# Two helices against a phosphopantetheine-binding protein: a substitution series

The site treated here poses a mixed chemical problem. A greasy helical surface asks for nonpolar side chains, but it is bordered by arginines, acids and polar groups that penalize a purely oily binder. The binder, a minibinder of 87 residues, must bury one part and answer the charges of the other. The target is a phosphopantetheine-binding protein from Rhizobium.

Target sequence: PEGEAYARRSYEAPQGEVEQALAAIWTELLGLEQVSRHDHFFELGGHSLLAMRLLSRLKDEIVFSIELSTIFKNPTLSDLARELIIIFLSKNINQRKTPSVDLVSEE

Starting binder sequence: SEEIEEILEAIENILESRLDRIIDILFYLKKKAEEEDDEEEKEELKRIMQALLAIARALHEMIIRVSKARRIVRKKEEEKKKKKKKN

Folding the sequences together gives this model.
Amino acid sequence: PEGEAYARRSYEAPQGEVEQALAAIWTELLGLEQVSRHDHFFELGGHSLLAMRLLSRLKDEIVFSIELSTIFKNPTLSDLARELIIIFLSKNINQRKTPSVDLVSEE
Amino acid sequence: SEEIEEILEAIENILESRLDRIIDILFYLKKKAEEEDDEEEKEELKRIMQALLAIARALHEMIIRVSKARRIVRKKEEEKKKKKKKN
């Protein structure tokens, strides 16, 4: 029944590298065999302590840090994945121009 | 209420499809900007990416709101079934 429970509610496998990486973390933390990209962390048994562990795992496995509120605001696998991708792109598009050549005149 | 859930699911699927497509385009443009040697062309690519990123953020917010609405409708239906079962 466990495998069928994961497929019931319009099951759709994680799509792309970020969703797949998140799914690996979620299954490990929640004790599940698999998760749908549409599954909700807190409906699968997640809670504040597990959300903090998820945050810690993300810092170890995905290059940038996020706040705990990011997890609460984006509780489905796909929504969290998209939020992480948007944050990543925002940081990479907004790279600082050479601040070392700013007003200090250091050559 | 099943009809409402079906409509919200359809809306969510459409929004997700569009957002995922924009994300694909953003990664393509990011790669092109990284490979571009002409600083003027690189800046043009970044401006396009910033505009698309703003659209992506708006779509993402809409998806979150639709997902929340869908769960509210589903919880209401579960409570309705629970009451009928107790009768």

All structures and binding effects below are computed, not measured; whether any of these designs binds in reality is unknown.

In the starting model, Ile23, Leu26 and Phe27 of the binder's helix 1 cover the target's Ile85, Phe88 and Leu89, while Leu53 and Arg57 of helix 2 reach Ile86 and Ser90. Around this core, the binder's Glu16 and Asp20 pair with the target's Arg82, and its His60 hydrogen-bonds to Asn74 and Glu83. Each variant below is compared with the template, the best design so far, which at first is the starting design.

## 1. L53I/R74Q

Both substitutions lie in helix 2. Leu53 packs against the target's Ile86, Leu89 and Ser90; Arg74 has no steady target contact. If L53I/R74Q is tested, it should come out level with the template, by prediction, and the template stays. Ile53 now touches Leu89 and Ile93, and Gln74 rests on Arg9. Leucine and isoleucine are similar in size and greasiness, which probably explains the small effect.

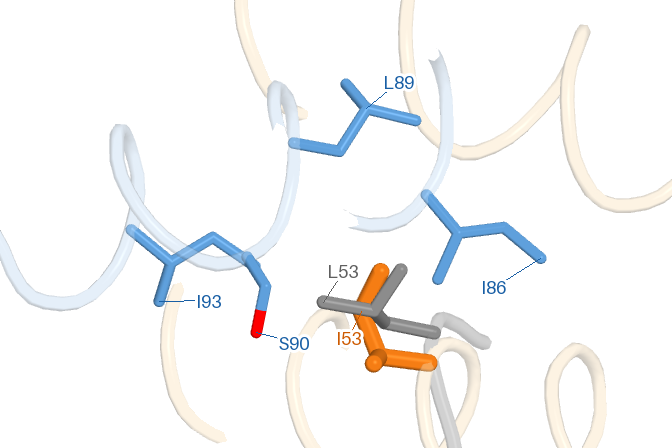
Close-up of L53I, with the old side chain in gray, the new one in orange and the target's Ile86, Leu89, Ser90 and Ile93 in blue. These views use one predicted model apiece and draw its polar contacts as dashes; the text follows the consensus of the predictions, so the two can differ.

## 2. E12L/K42V

Glu12, in helix 1, and Lys42, in helix 2, both lack a steady target contact. What E12L/K42V does to binding is, by prediction, strengthen it, and this variant becomes the template. Leu12 now packs on the target's Arg9, probably against the nonpolar part of that side chain. Val42 still touches nothing, and Lys30 loses its contact with Asn92. The new contact makes Leu12 the likelier contributor, but the pair was not separated.

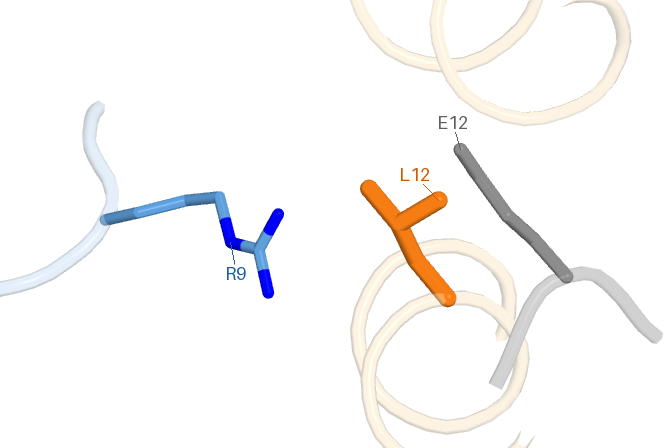
Close-up of E12L, with the target's Arg9.

## 3. E2M/A56N

Glu2, near the start of helix 1, has no steady contact; Ala56, in helix 2, only grazes the target's Ile86. Variant E2M/A56N, modelled against the target: a large predicted loss in affinity. The template stands. The model gives no reliable arrangement for this variant, so its contacts cannot be read. A larger, polar asparagine beside Ile86 may be unwelcome, but the contacts cannot confirm it.

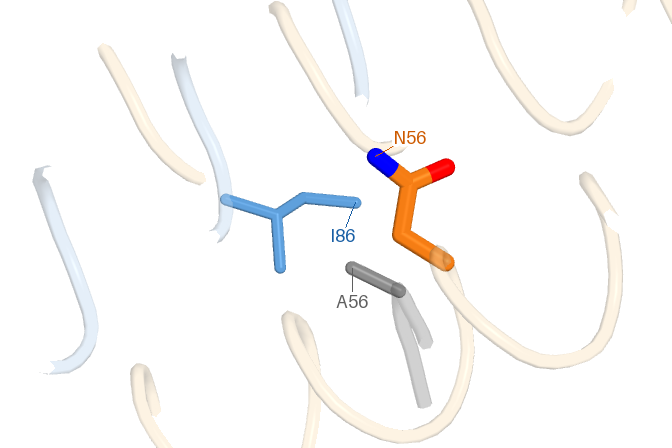
Close-up of A56N, laid onto the earlier design's pose, with the target's Ile86.

## 4. D20Q/R71N

In the template, Asp20 of helix 1 forms salt bridges with the target's Arg37 and Arg82. Arg71 of helix 2 packs on His40 and pairs with Glu43. Under D20Q/R71N, the interface with the target is predicted to become much weaker, and the template is kept. Neither new residue holds a steady contact. Leu12 also leaves Arg9 and Glu16 no longer packs on Arg82, while His60 gains packing on Glu83. Losing charged partners on both helices is a plausible cause, though the shares of the two substitutions are unknown.

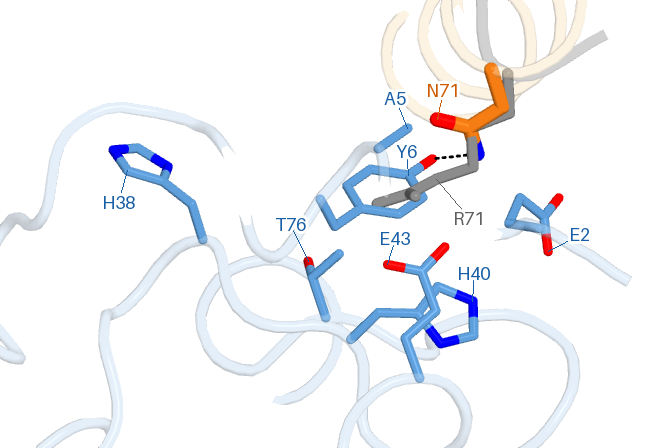
Close-up of R71N, with the target's Glu2, Ala5, Tyr6, His38, His40, Glu43 and Thr76.

## 5. L12K/H60Q

Leu12 packs on the target's Arg9. His60, in helix 2, hydrogen-bonds to Asn74 and Glu83 and lies against Asp79 and Ile86. If L12K/H60Q is tested, it should come out far behind the template, the model predicts, so the template remains. Lys12 has no steady contact, as might be expected of a positive charge facing an arginine. Gln60 keeps Asn74 and Ile86 and bonds to the backbone of Asp79, but loses Glu83. The whole pose shifts, and Asn13, Glu16 and Asp20 each lose an arginine contact, so the blame cannot be divided.

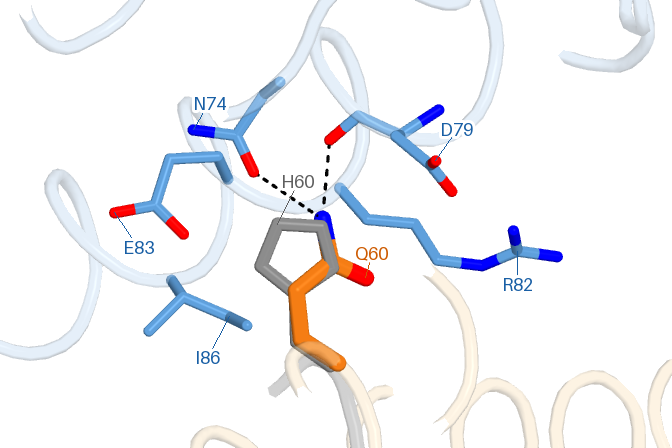
Close-up of H60Q, with the target's Asn74, Asp79, Arg82, Glu83 and Ile86.

## 6. E36D/R71N

Glu36 sits in the loop between the helices without a steady contact; Arg71 again holds His40 and Glu43 of the target. What E36D/R71N does to binding is weaken it, according to the prediction, and the template is unchanged. Asp36 gains a hydrogen bond from its own backbone to the target's Arg96. Asn71 touches nothing steadily, and Leu12 leaves Arg9. Asparagine is shorter and uncharged, so it cannot replace arginine's pairing with Glu43, a likely part of the loss.

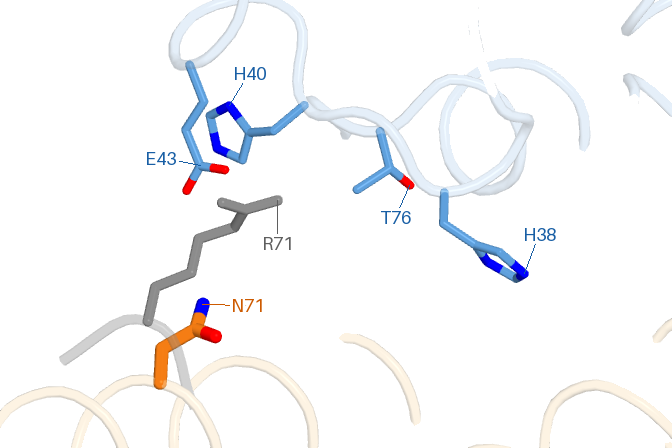
Close-up of R71N, with the target's His38, His40, Glu43 and Thr76.

## 7. E16M/E43Q

Glu16, in helix 1, forms salt bridges with the target's Arg9 and Arg82, though it also lies near the like-charged Asp79. The binder's own Glu43, in helix 2, has no steady contact. Variant E16M/E43Q, modelled against the target: a predicted loss in affinity. The template stays. Met16 still packs on Arg82, but an uncharged side chain cannot form the salt bridges. Leu12 and Asn13 also lose Arg9, while Gln43 remains without contact. The missing negative charge at 16 is the likeliest reason.

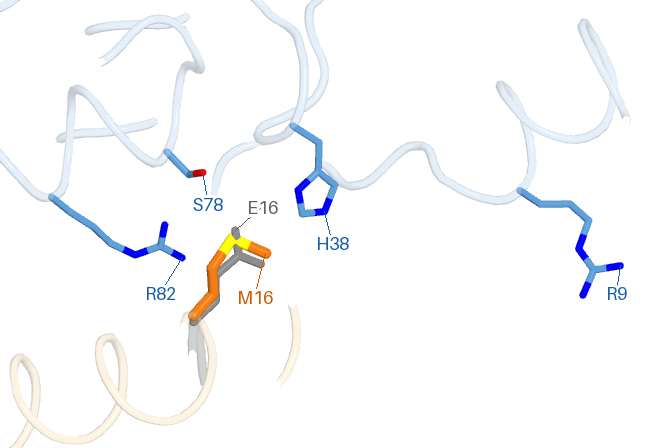
Close-up of E16M, with the target's Arg9, His38, Ser78 and Arg82.

## 8. E5I/L19V

Both positions are in helix 1: Glu5 packs on the target's Tyr6, and Leu19 on Arg82. Under E5I/L19V, the interface with the target is expected to become much weaker, and the template holds. No dependable arrangement emerges, so there are no new contacts to interpret. Valine is smaller than leucine and may cover Arg82 less well, but the effect of either substitution alone remains unknown.

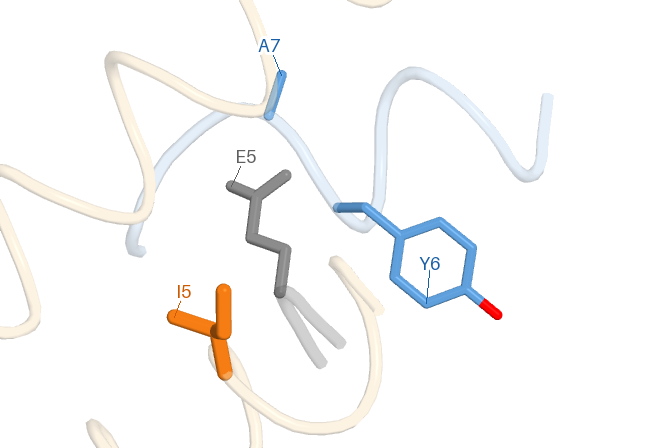
Close-up of E5I, laid onto the earlier design's pose, with the target's Tyr6 and Ala7.

## 9. E34K/R71Y

Glu34, near the end of helix 1, has no steady contact; Arg71 packs on the target's His40 and pairs with Glu43. If E34K/R71Y is tested, it should come out level with the template, by prediction, and the template is retained. Lys34 comes only marginally near Lys97, and Tyr71 only marginally near Glu43. The contacts do not explain why the lost salt bridge costs so little here; tyrosine's bulk may help.

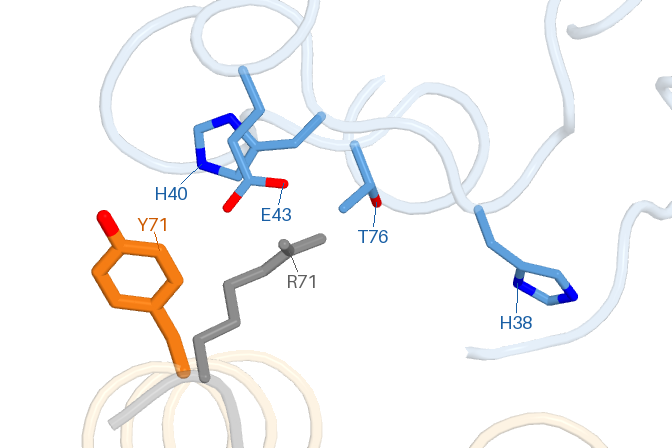
Close-up of R71Y, with the target's His38, His40, Glu43 and Thr76.

## 10. E16K/E36S

Glu16 bridges the target's Arg9 and Arg82, with Asp79 close by; Glu36, in the loop, touches nothing steadily. What E16K/E36S does to binding is weaken it, in the model's estimate, and the template stays. Lys16 still packs on Arg82 but has the wrong charge for either arginine. Leu12 and Asn13 lose Arg9, and Asp20 loses its salt bridge with Arg37. Ser36 makes no steady contact, so charge reversal at 16 is the more probable cause.

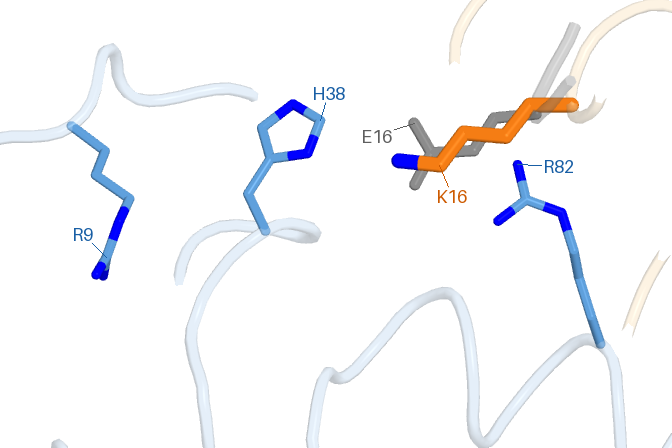
Close-up of E16K, with the target's Arg9, His38 and Arg82.

## 11. E16W/D20L

These helix 1 neighbors carry the binder's acidic patch: Glu16 pairs with the target's Arg9 and Arg82, and Asp20 with Arg37 and Arg82. Variant E16W/D20L, modelled against the target: a large predicted loss in affinity. The template remains. The model does not settle on a trustworthy pose. Swapping two acids for nonpolar side chains leaves a cluster of arginines without its partners, which probably matters, though the two effects cannot be separated.

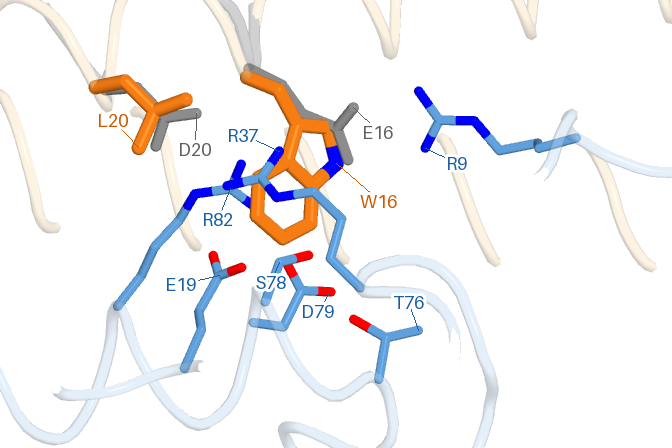
Close-up of E16W and D20L, laid onto the earlier design's pose, with the target's Arg9, Glu19, Arg37, Thr76, Ser78, Asp79 and Arg82.

## 12. E39D/R70W

Both residues are in helix 2. Glu39 has no steady contact, while Arg70 packs on the target's Arg9, like charge against like. Under E39D/R70W, the interface with the target is predicted to become stronger, and this variant is the new template. Trp70 still packs on Arg9. A broad aromatic ring can sit favorably against an arginine without repelling it, a likely reason for the gain. Asp39 stays without contact, though its share was not tested alone.

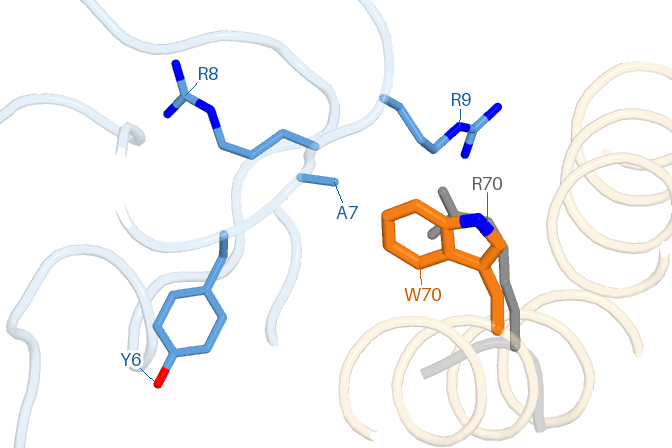
Close-up of R70W, with the target's Tyr6, Ala7, Arg8 and Arg9.

## 13. E34D/K81R

Glu34, in helix 1, and Lys81, toward the end of helix 2, both lack steady target contacts. If E34D/K81R is tested, it should come out level with the template, the prediction says, and the template is kept. Neither new residue gains a contact. Each substitution also preserves its charge, so little change is unsurprising.

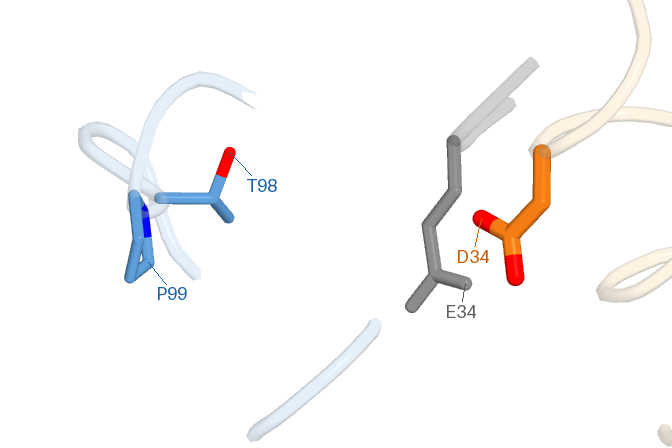
Close-up of E34D, with the target's Thr98 and Pro99.

## 14. E9Q/E16N

Glu9 and Glu16 both lie in helix 1 and both meet the target's Arg9; Glu16 also pairs with Arg82. What E9Q/E16N does to binding is, by prediction, weaken it greatly, so the template stands. Gln9 has no steady contact. Asn16 hydrogen-bonds to Arg82 and packs on it, but no longer reaches Arg9. The pose shifts: Leu12 and Asn13 leave Arg9, and Lys46 leaves Ile93. Removing two negative charges near Arg9 plausibly undermines this end of the interface.

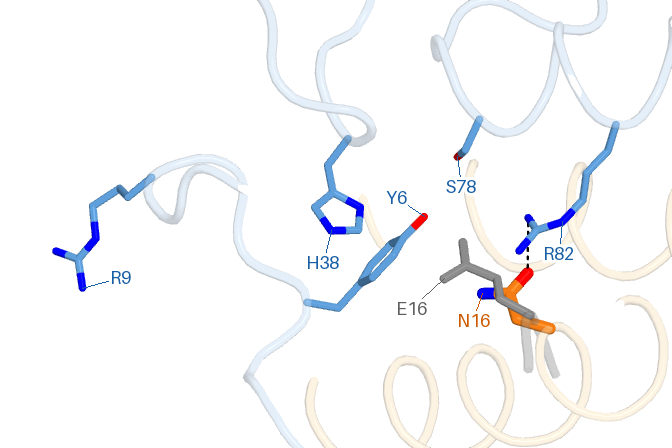
Close-up of E16N, with the target's Tyr6, Arg9, His38, Ser78 and Arg82.

## 15. A33V/K81R

Ala33, in helix 1, and Lys81, in helix 2, make no steady target contact. Variant A33V/K81R, modelled against the target: no predicted change in affinity. The template continues. Val33 and Arg81 both remain without contact. Elsewhere Lys30 gains packing on Asn92 while Lys46 loses Ile93. Positions this far from the target probably have little direct influence.

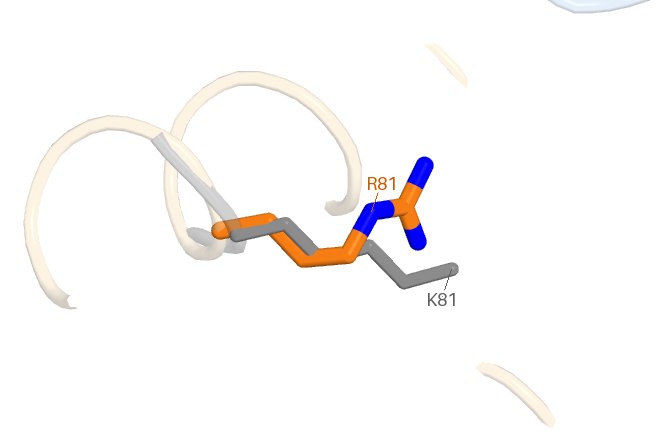
Close-up of K81R, with no target residue close enough to be drawn.

## 16. I64L/R71F

Both positions are in helix 2. Ile64 just grazes the target's Lys73, Asn74 and Asp79; Arg71 packs on His40 and pairs with Glu43. Under I64L/R71F, the interface with the target is predicted to become neither stronger nor weaker, and the template stays. Leu64 packs on Asn74 and Asp79. Phe71 cannot form the salt bridge, but it packs on both His40 and Glu43, which may make up for it.

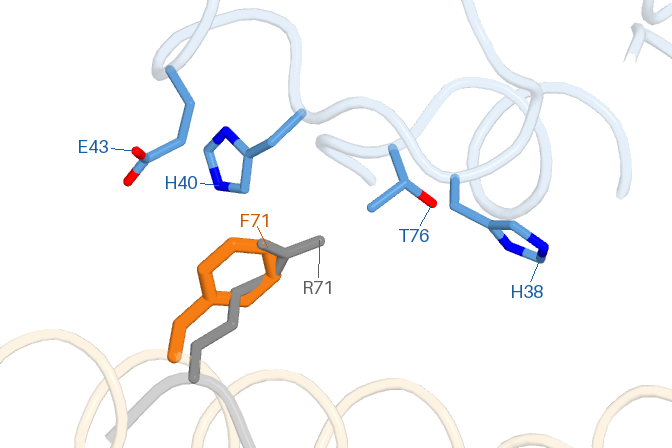
Close-up of R71F, with the target's His38, His40, Glu43 and Thr76.

## 17. I11R/L26I

Both positions are in helix 1. Ile11 has no steady target contact; Leu26 packs on Leu89 in the greasy core. If I11R/L26I is tested, it should come out level with the template, by prediction, and the template is not replaced. Arg11 remains without contact, and Ile26 still covers Leu89, as a side chain of similar size and greasiness might. Lys46 loses Ile93, with no apparent penalty.

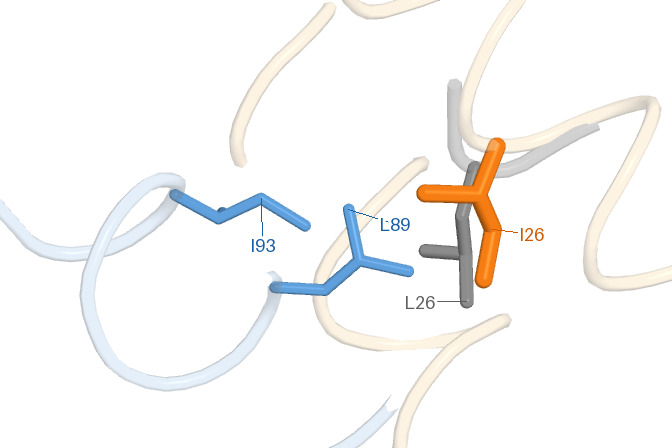
Close-up of L26I, with the target's Leu89 and Ile93.

## The best design and what the target wants

The best-predicted design is the E39D/R70W variant, which also carries E12L/K42V. It is predicted to bind better than the starting design.

Final binder sequence: SEEIEEILEAILNILESRLDRIIDILFYLKKKAEEEDDDEEVEELKRIMQALLAIARALHEMIIRVSKAWRIVRKKEEEKKKKKKKN

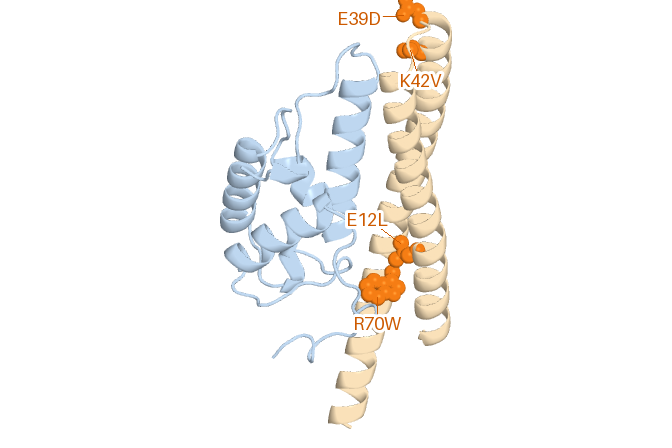
The whole final complex, with the target in pale blue, the binder in pale orange and the side chains that differ from the start as orange spheres.

The predictions favor a binder with a nonpolar center and a charged rim. Positions 23, 26, 27 and 53 carry the center, against the target's Ile85, Phe88, Leu89 and Ile93. They call for greasy side chains, and leucine and isoleucine appear interchangeable at 26 and 53.

On helix 1, acids at 16 and 20 answer Arg9, Arg37 and Arg82. Every variant that replaces either acid is predicted to be weaker, whether the newcomer is nonpolar, polar or basic, although each came with a second substitution. Glu9 probably belongs to the same patch.

Arg9 also accepts nonpolar or aromatic cover: leucine at 12 and tryptophan at 70 accompany the predicted gains, while lysine at 12 accompanies a large loss. At 71, arginine, tyrosine and phenylalanine look acceptable, whereas asparagine appears only in weaker variants. His60 is best kept, though its replacement was never tested alone.

What to avoid, then, is removing acids that face the arginines, placing new positive charges there, or trading a large contact residue for a small polar one. Positions without target contacts, such as 34 and 81, seem to offer little either way.